Mutational analysis of a nanobody modelled against a Beauveria tetratricopeptide repeat protein

The target was a tetratricopeptide repeat protein from Beauveria, possibly a single domain of it: MPYFKMPAYFKKPDYRDWPEEQQLRWCDNQIQLIDAALEAEDYLTALHFCDVALERIGYWPRYSFYIKLLYIYKSRACRCLGRDAEAAVWYKRAKIEYDRENRGE

The starting nanobody (VHH) was: QVQLVESGGGLVQAGGSLRLSCAASGFDFSLYYIAWYRQAPGKEREWVAAISPLGGSIKYADSVKGRFTISRDNAKNTVYLQMNSLKPEDTAVYYCYVEEDGDYWGQGTQVTVSA

Modelled complex:
């Protein structure tokens, strides 16, 4: 990471304990990488980046927006690959989260 | 149900500016790419611009690059198209578009650029 220096208390690189601002910057950067892959029509790379992001964000329970966005990105990439059944699974997961949030659960 | 409603069209002289708005409802707007298309009389609908959910990726058709700016306000569920240096060939009905679980289009807003 040539352009980024970890804060002193993060000398051991363990992203699970990053401060919230660093977590959010990382999420935004990952979304930019996925956007670039989708625009290049490289849907397999987009799916891979989504999976990497979902795995790490799972340690940070406060980011339901990014999780829903990643589900929709996976659904879109799957549709573009002709994997309609798989796309429907990811779309449904995002809708379940949206519906739960709007019911106050 | 997904709804998209365009506004801001009108008649303007060449070289002028207009700002189009697209108000969205009935879906989780912040999670989706939104695009603008246009259709001139007797022509097929053509893509104009697109913006990613967080605004980090923006693309334009070559014919509008440097003159048009797409933006979005996720708090207001609205996408915008700022059109500057308008030319008569920009005359068209402008549509916003989202691929949610299918293809959804607004009713369109007329832009007419006089010579």
């Amino acid at each position: 990471m040539p352009y980024f220096k970890m804060p002193a208390y993060f000398k051991k690189p363990d992203y699970r304990d990053w401060p919230e601002e660093q977590q959010l910057r990382w999420c935004d950067n990952q979304i930019q990488l996925i956007d670039a892959a989708l625009e290049a029509e490289d849907y397999l790379t987009a799916l891979h980046f989504c999976d990497v992001a979902l795995e790490r964000i799972g340690y940070w329970p406060r980011y339901s927006f990014y999780i829903k966005l990643l589900y929709i990105y996976k659904s879109r990439a799957c549709r573009c690959l002709g994997r309609d059944a798989e796309a429907a699974v990811w779309y449904k997961r995002a809708k379940i989260e949206y519906d739960r949030e709007n019911r106050g659960e | 149900q997904v709804q998209l409603v365009e506004s801001g069209g009108g008649l303007v002289q060449a070289g002028g500016s207009l700002r189009l708005s697209c108000a969205a409802s009935g879906f989780d707007f912040s999670l989706y790419y939104i695009a603008w298309y246009r259709q001139a009389p007797g022509k097929e609908r053509e893509w104009v611009a697109a913006i990613s959910p967080l605004g980090g990726s923006i693309k334009y058709a070559d014919s509008v690059k440097g003159r048009f700016t797409i933006s979005r306000d996720n708090a207001k569920n609205t996408v915008y198209l700022q059109m500057n240096s308008l030319k008569p060939e920009d005359t068209a009905v402008y549509y916003c578009y989202v691929e949610e679980d299918g293809d959804y289009w607004g009713q369109g807003t007329q832009v007419t650029v006089s010579a």

The site was helical. In the starting complex, CDR1 lay across target Phe65, Lys68, Leu69 and Ile72, CDR2 reached the acidic Asp35 and Glu39, and CDR3 met Arg79 and Tyr91. Numbering is sequential along each chain, not by an antibody scheme. All structures and binding outcomes were computer predictions, and none was measured. Each mutant was made from the incumbent, the best design up to that point, and compared with it.

1. S52T, P53R and E100F replaced a serine hydrogen-bonded to target Asp35, a proline resting on target Leu69 and Tyr73, and a glutamate hydrogen-bonded to target Tyr91. Under these mutations, predicted affinity fell sharply. No reliable pose emerged. Arginine may have been too large and polar for the proline's niche, although the three changes could not be separated.

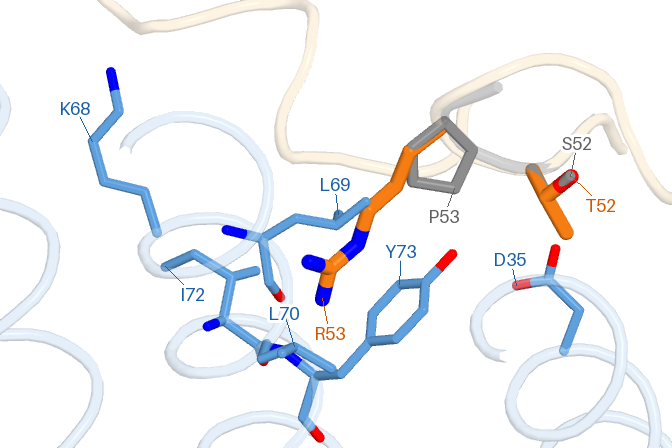
P53R and S52T overlaid on the earlier pose near target Asp35, Leu69 and Tyr73, with old side chains gray, new ones orange and target residues blue. Only one of the repeated predictions is pictured each time, with dashes for its possible hydrogen bonds; only those that persist from model to model count as bonds in the text.

2. S57H replaced a CDR2 serine that lay against target Asp35 and hydrogen-bonded to Glu39. Predicted binding moved steeply downward. The binder could not be placed with confidence, so the cause was uncertain, but histidine may have been unable to reproduce the short hydroxyl's bond.

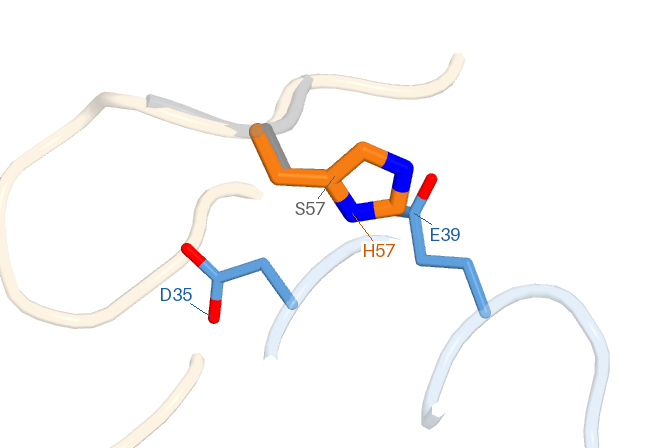
S57H overlaid on the earlier pose, with target Asp35 and Glu39.

3. D28M and D101M removed two binder aspartates, the first salt-bridged to target Lys68 and touching Tyr98, the second touching target Tyr91. This mutant's predicted affinity was higher, and it became the incumbent. Met28 lay along target Tyr91, Ala94, Lys95 and Tyr98, while Met101 kept the Tyr91 contact. The broader nonpolar packing probably outweighed the loss of the salt bridge and of the hydrogen bonds from binder Ser52 and Ser57, though neither methionine could be credited alone.

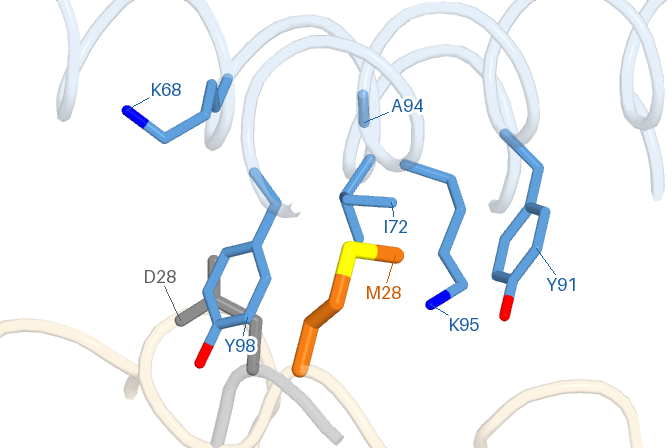
D28M with target Lys68, Tyr91, Ala94, Lys95 and Tyr98.

4. M28I and Y33R altered that newly packed Met28 and a tyrosine that hydrogen-bonded to target Asp35 and leaned on Tyr73. Introducing them gave much looser binding in the prediction. The complex had no dependable pose. Branched isoleucine may have lacked methionine's reach, or arginine may have fitted poorly among its neighbours.

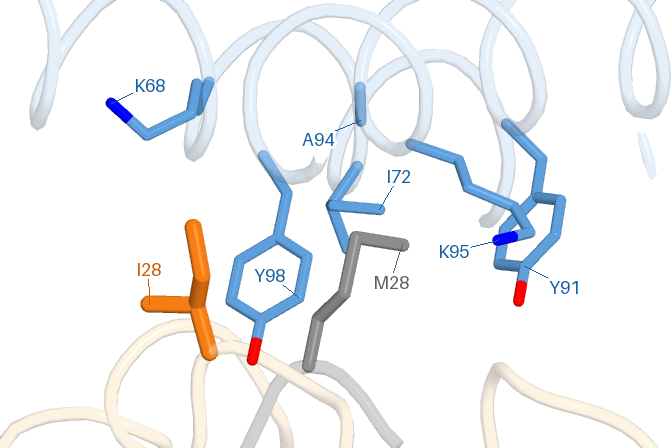
M28I with target Tyr91, Ala94, Lys95 and Tyr98.

5. F29I changed a CDR1 phenylalanine that only grazed target Tyr98. Under F29I, predicted affinity dropped markedly. No convincing pose was found, and so marginal a contact did not explain the result. Phenylalanine here commonly packs into the nanobody itself, so it may have supported the loop's shape.

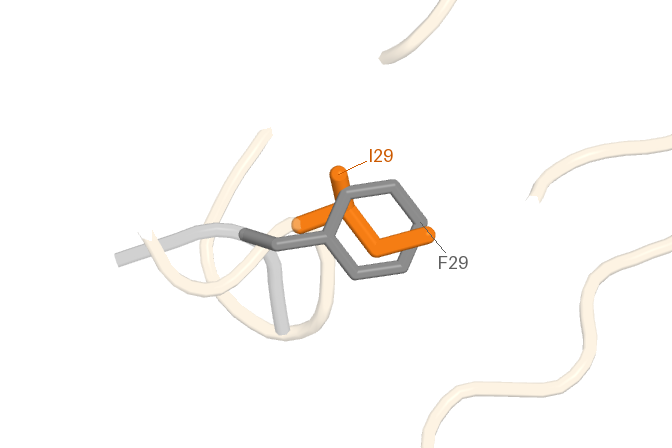
F29I overlaid on the earlier pose, with no target residue near enough to draw.

6. L31Q and E100D replaced a leucine nestled among target Phe65, Lys68, Leu69 and Ile72, and the glutamate that bonded to target Tyr91 and, through a backbone hydrogen bond, to Arg79. The predicted direction of binding was strongly downward. The pose became uncertain. A polar amide would suit that largely hydrophobic patch poorly, and the shorter aspartate might not have reached Tyr91.

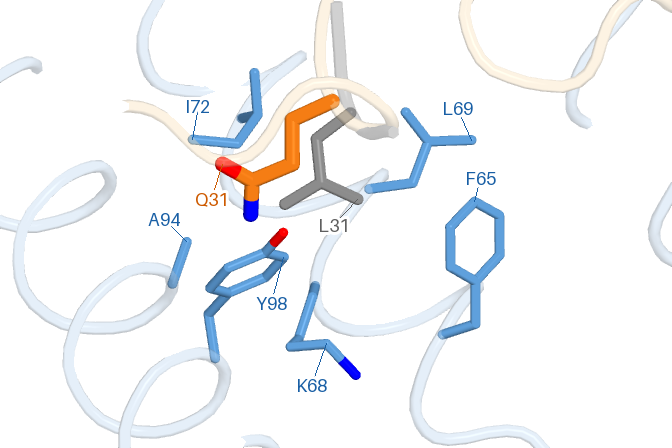
L31Q overlaid on the earlier pose, with target Phe65, Lys68, Leu69 and Ile72.

7. S52K and E100G changed a serine now only brushing target Asp35 and, again, the glutamate bonded to target Tyr91 and Arg79. Relative to the incumbent, predicted affinity was lower. Lys52 formed salt bridges with target Asp35 and Glu39, and binder Glu99 gained one with Arg76. However, Gly100 kept only the backbone bond to Arg79, binder Tyr33 lost Asp35, and binder Met101 left Tyr91. The new charge pairs apparently did not repay these losses.

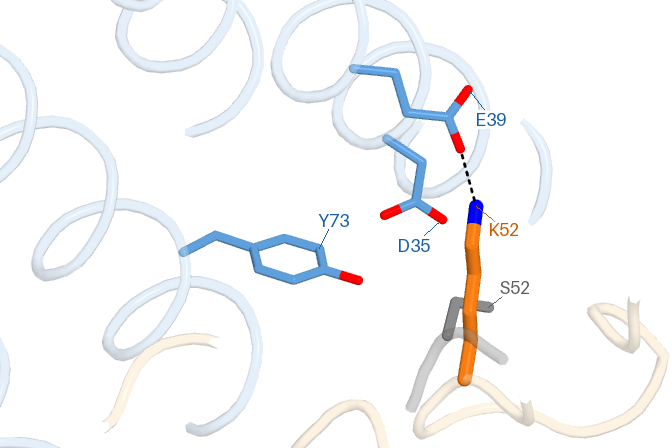
S52K with target Asp35, Glu39 and Tyr73.

8. M28D and L54M restored aspartate in place of the methionine lying on target Tyr91, Ala94, Lys95 and Tyr98, and replaced a leucine packed against target Phe65, Tyr66 and Leu69. Introducing the pair greatly loosened predicted binding. No trustworthy pose remained. Aspartate presumably gave up the nonpolar packing, but the starting design had docked with Asp28, so Met54 or the combination may also have mattered.

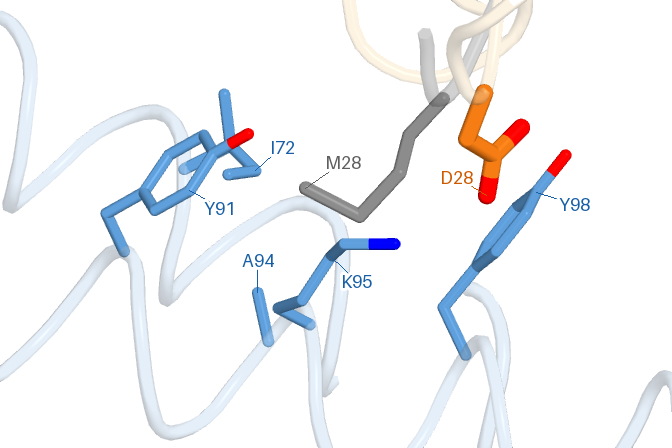
M28D overlaid on the earlier pose, with target Tyr91, Ala94, Lys95 and Tyr98.

9. P53I and E100R replaced the proline on target Leu69 and Tyr73 and the glutamate bonded to target Tyr91 and Arg79. Under these mutations, modelled affinity declined steeply. The binder's placement was unresolved. Arg100 would have brought positive charge near target Arg76 and Arg79, while removing proline may have relaxed the CDR2 turn.

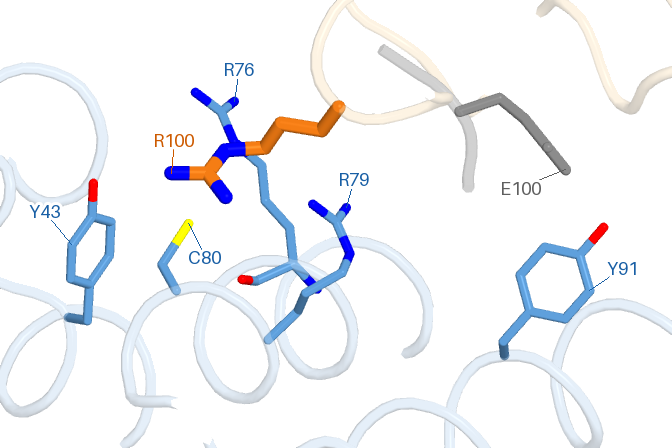
E100R overlaid on the earlier pose, with target Arg76, Arg79 and Tyr91.

10. S30P, Y32V and P53I changed a serine skimming target Phe65 and Tyr98, a tyrosine packed on target Ile72, and the proline on target Leu69 and Tyr73. Predicted binding headed sharply downward. Again no pose was well supported. Proline could have distorted CDR1 and valine offered less surface than a ring, but P53I, shared with the previous mutant, was also a candidate cause.

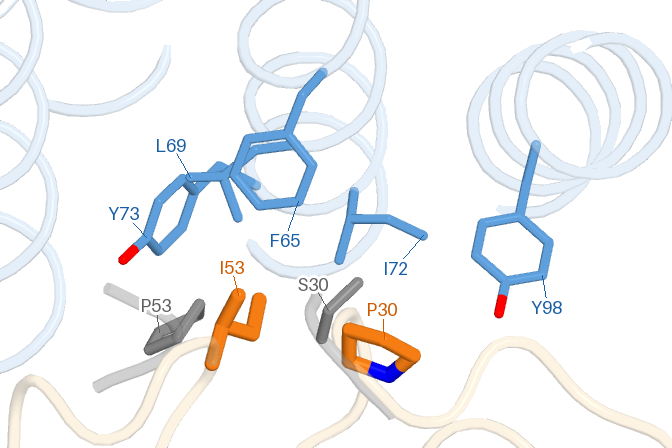
P53I and S30P with target Phe65, Leu69, Tyr73 and Tyr98.

11. Y32F removed only the hydroxyl from the tyrosine packed on target Ile72. The mutant had higher predicted affinity and became the incumbent. Phe32 retained Ile72 and also reached target Tyr91, while binder Tyr33 and Ser57 gained hydrogen bonds to Glu39. The old hydroxyl had no evident bonding partner on the target, so its removal probably let the ring settle between nonpolar surfaces at a lower cost in desolvation.

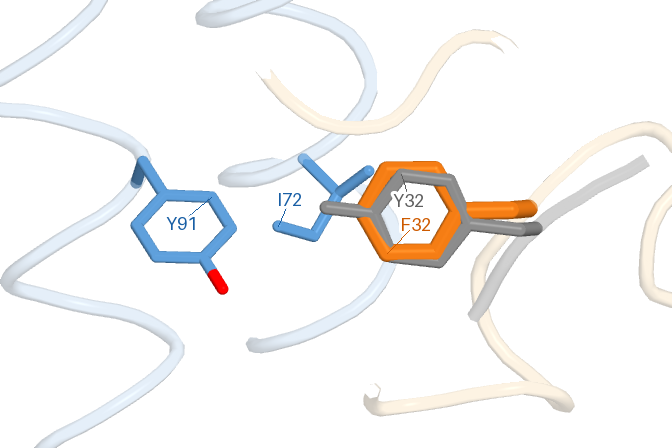
Y32F with target Ile72 and Tyr91.

12. Y33R, S57W and E99D replaced a tyrosine bonded to target Asp35 and Glu39 and touching Tyr73, a serine contacting the same two acids, and a glutamate salt-bridged to target Arg79. Introducing all three tightened predicted binding, and the mutant became the incumbent. Arg33 formed a salt bridge with Glu39, despite lying near the like-charged target Arg76. Trp57 covered Asp35 and Glu39, Asp99 kept the Arg79 bridge, and binder Ser52 regained its bond to Asp35. Charge pairing and broader packing plausibly helped together. Since Y33R also appeared in mutant 4, its effect seemed to depend on the accompanying residues.

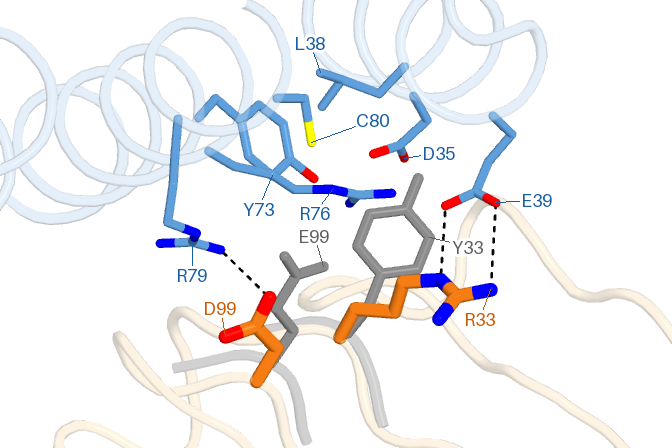
Y33R and E99D with target Asp35, Glu39, Arg76 and Arg79.

13. G55S added a side chain to a CDR2 glycine that had no persistent target contact. Under G55S, predicted affinity decreased greatly. Ser55 made no lasting contact either, but binder Ser52 lost its bond to target Asp35 and binder Arg33 no longer packed on Glu39. The turn may have needed backbone angles that glycine adopts most easily.

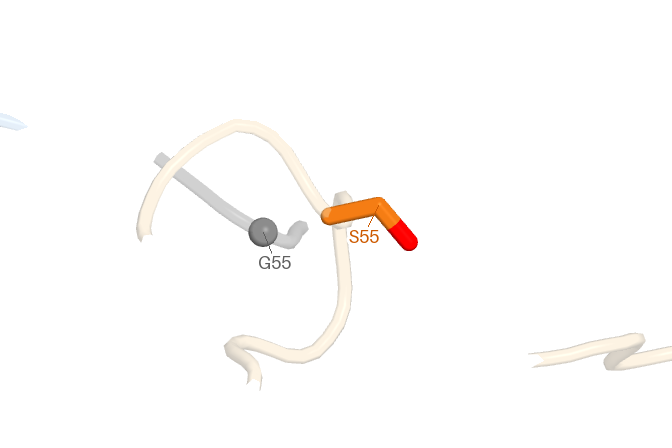
G55S, with no target residue near enough to draw.

14. M28L, W57S and M101E changed the methionine on target Tyr91, Ala94, Lys95 and Tyr98, the tryptophan over target Asp35 and Glu39, and the methionine on target Tyr91. The computed shift in binding was far downward. Leu28 and Glu101 kept their predecessors' partners, but Ser57 made no stable contact. Binder Arg33 lost its salt bridge to Glu39, and binder Phe32 lost Tyr91. Trp57 may have helped hold Arg33 in place, though this mutant did not isolate that effect.

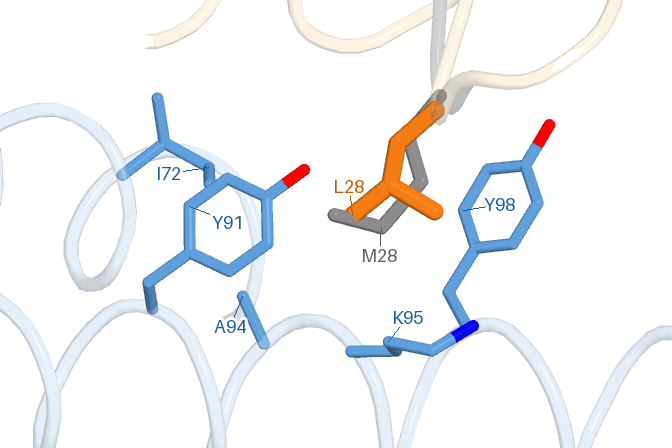
M28L with target Tyr91, Ala94, Lys95 and Tyr98.

15. P53F put an aromatic ring in place of the proline on target Leu69 and Tyr73. Against the incumbent, predicted affinity was much lower. The binder shifted, with Phe53 touching target Phe65 and Leu69. Despite new contacts to target Tyr98 and Asp35, binder Leu31, Phe32 and Arg33 lost their packing on Leu69, Tyr91 and Glu39, respectively. Together with the arginine and isoleucine mutants, this suggested that the position needed proline's compactness or rigidity.

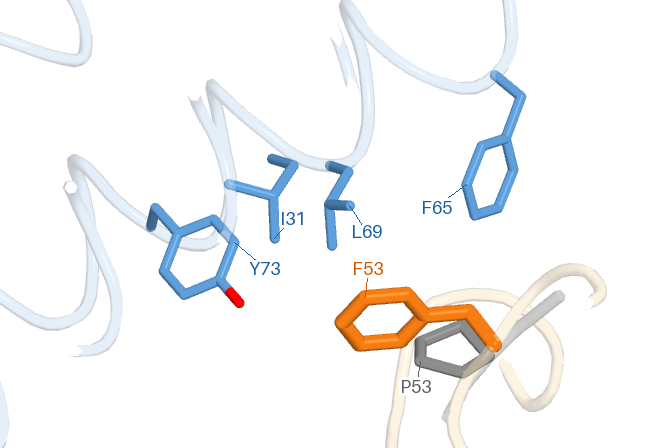
P53F with target Phe65, Leu69 and Tyr73, the old binder overlaid on the new pose.

16. S30M, L54Y and D99T replaced a serine on target Phe65, a leucine on target Ile31, Phe65 and Leu69, and the aspartate paired with target Arg79. Introducing them made predicted binding much looser. Met30 still touched Phe65, but Tyr54 left the hydrophobic patch to hydrogen-bond with target Asp28, and Thr99 only brushed target Arg76. Binder Ser52 and Glu100 also lost their hydrogen bonds. One new polar contact probably could not replace the lost packing and salt bridge.

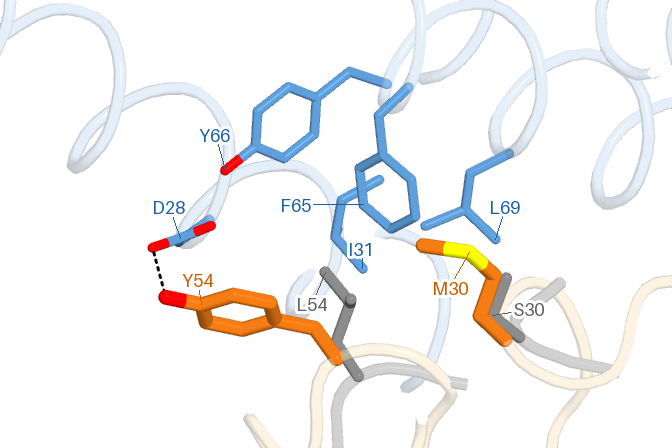
L54Y and S30M with target Asp28, Ile31, Phe65 and Leu69.

The best design was mutant 12, which carried D28M, Y32F, Y33R, S57W, E99D and D101M. It had a confidently modelled interface and was predicted to bind far better than the starting nanobody.

Its sequence was: QVQLVESGGGLVQAGGSLRLSCAASGFMFSLFRIAWYRQAPGKEREWVAAISPLGGWIKYADSVKGRFTISRDNAKNTVYLQMNSLKPEDTAVYYCYVDEMGDYWGQGTQVTVSA

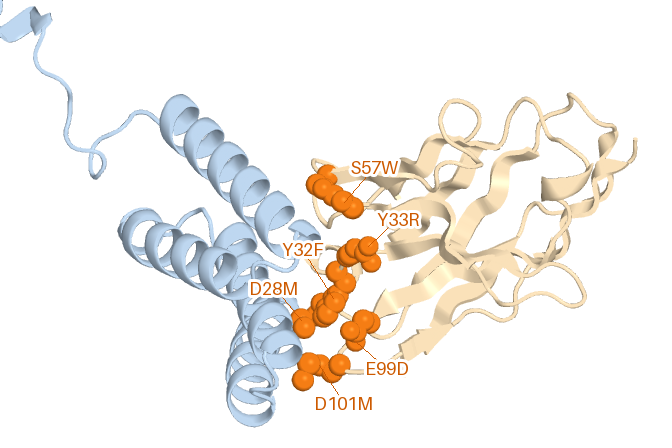
The final complex, with the target pale blue, the binder pale orange and the side chains that differ from the start as orange spheres.

Overall, the predictions favored a nonpolar centre flanked by complementary charges. Binder Leu31, Pro53 and Leu54 covered the patch around target Phe65 and Leu69, and Phe32 spanned target Ile72 and Tyr91 better without a hydroxyl. Flexible, nonpolar Met28 lay along the target helix from Tyr91 to Tyr98, with Met101 also on Tyr91. At target Asp35 and Glu39, the preferred combination was a small hydrogen-bonding Ser52, a cationic Arg33 and a broad Trp57. At the other edge, the predictions favored an acid at binder position 99 for target Arg79, and glutamate at 100 for target Tyr91.

They disfavored replacing binder Pro53, or Phe29 and Gly55, which probably shaped the loops despite having little or no target contact. Mutants that put polar groups in the hydrophobic centre, or gained salt bridges while giving up established packing, also fared worse, although these lessons came from combined mutations and were less certain for any single residue.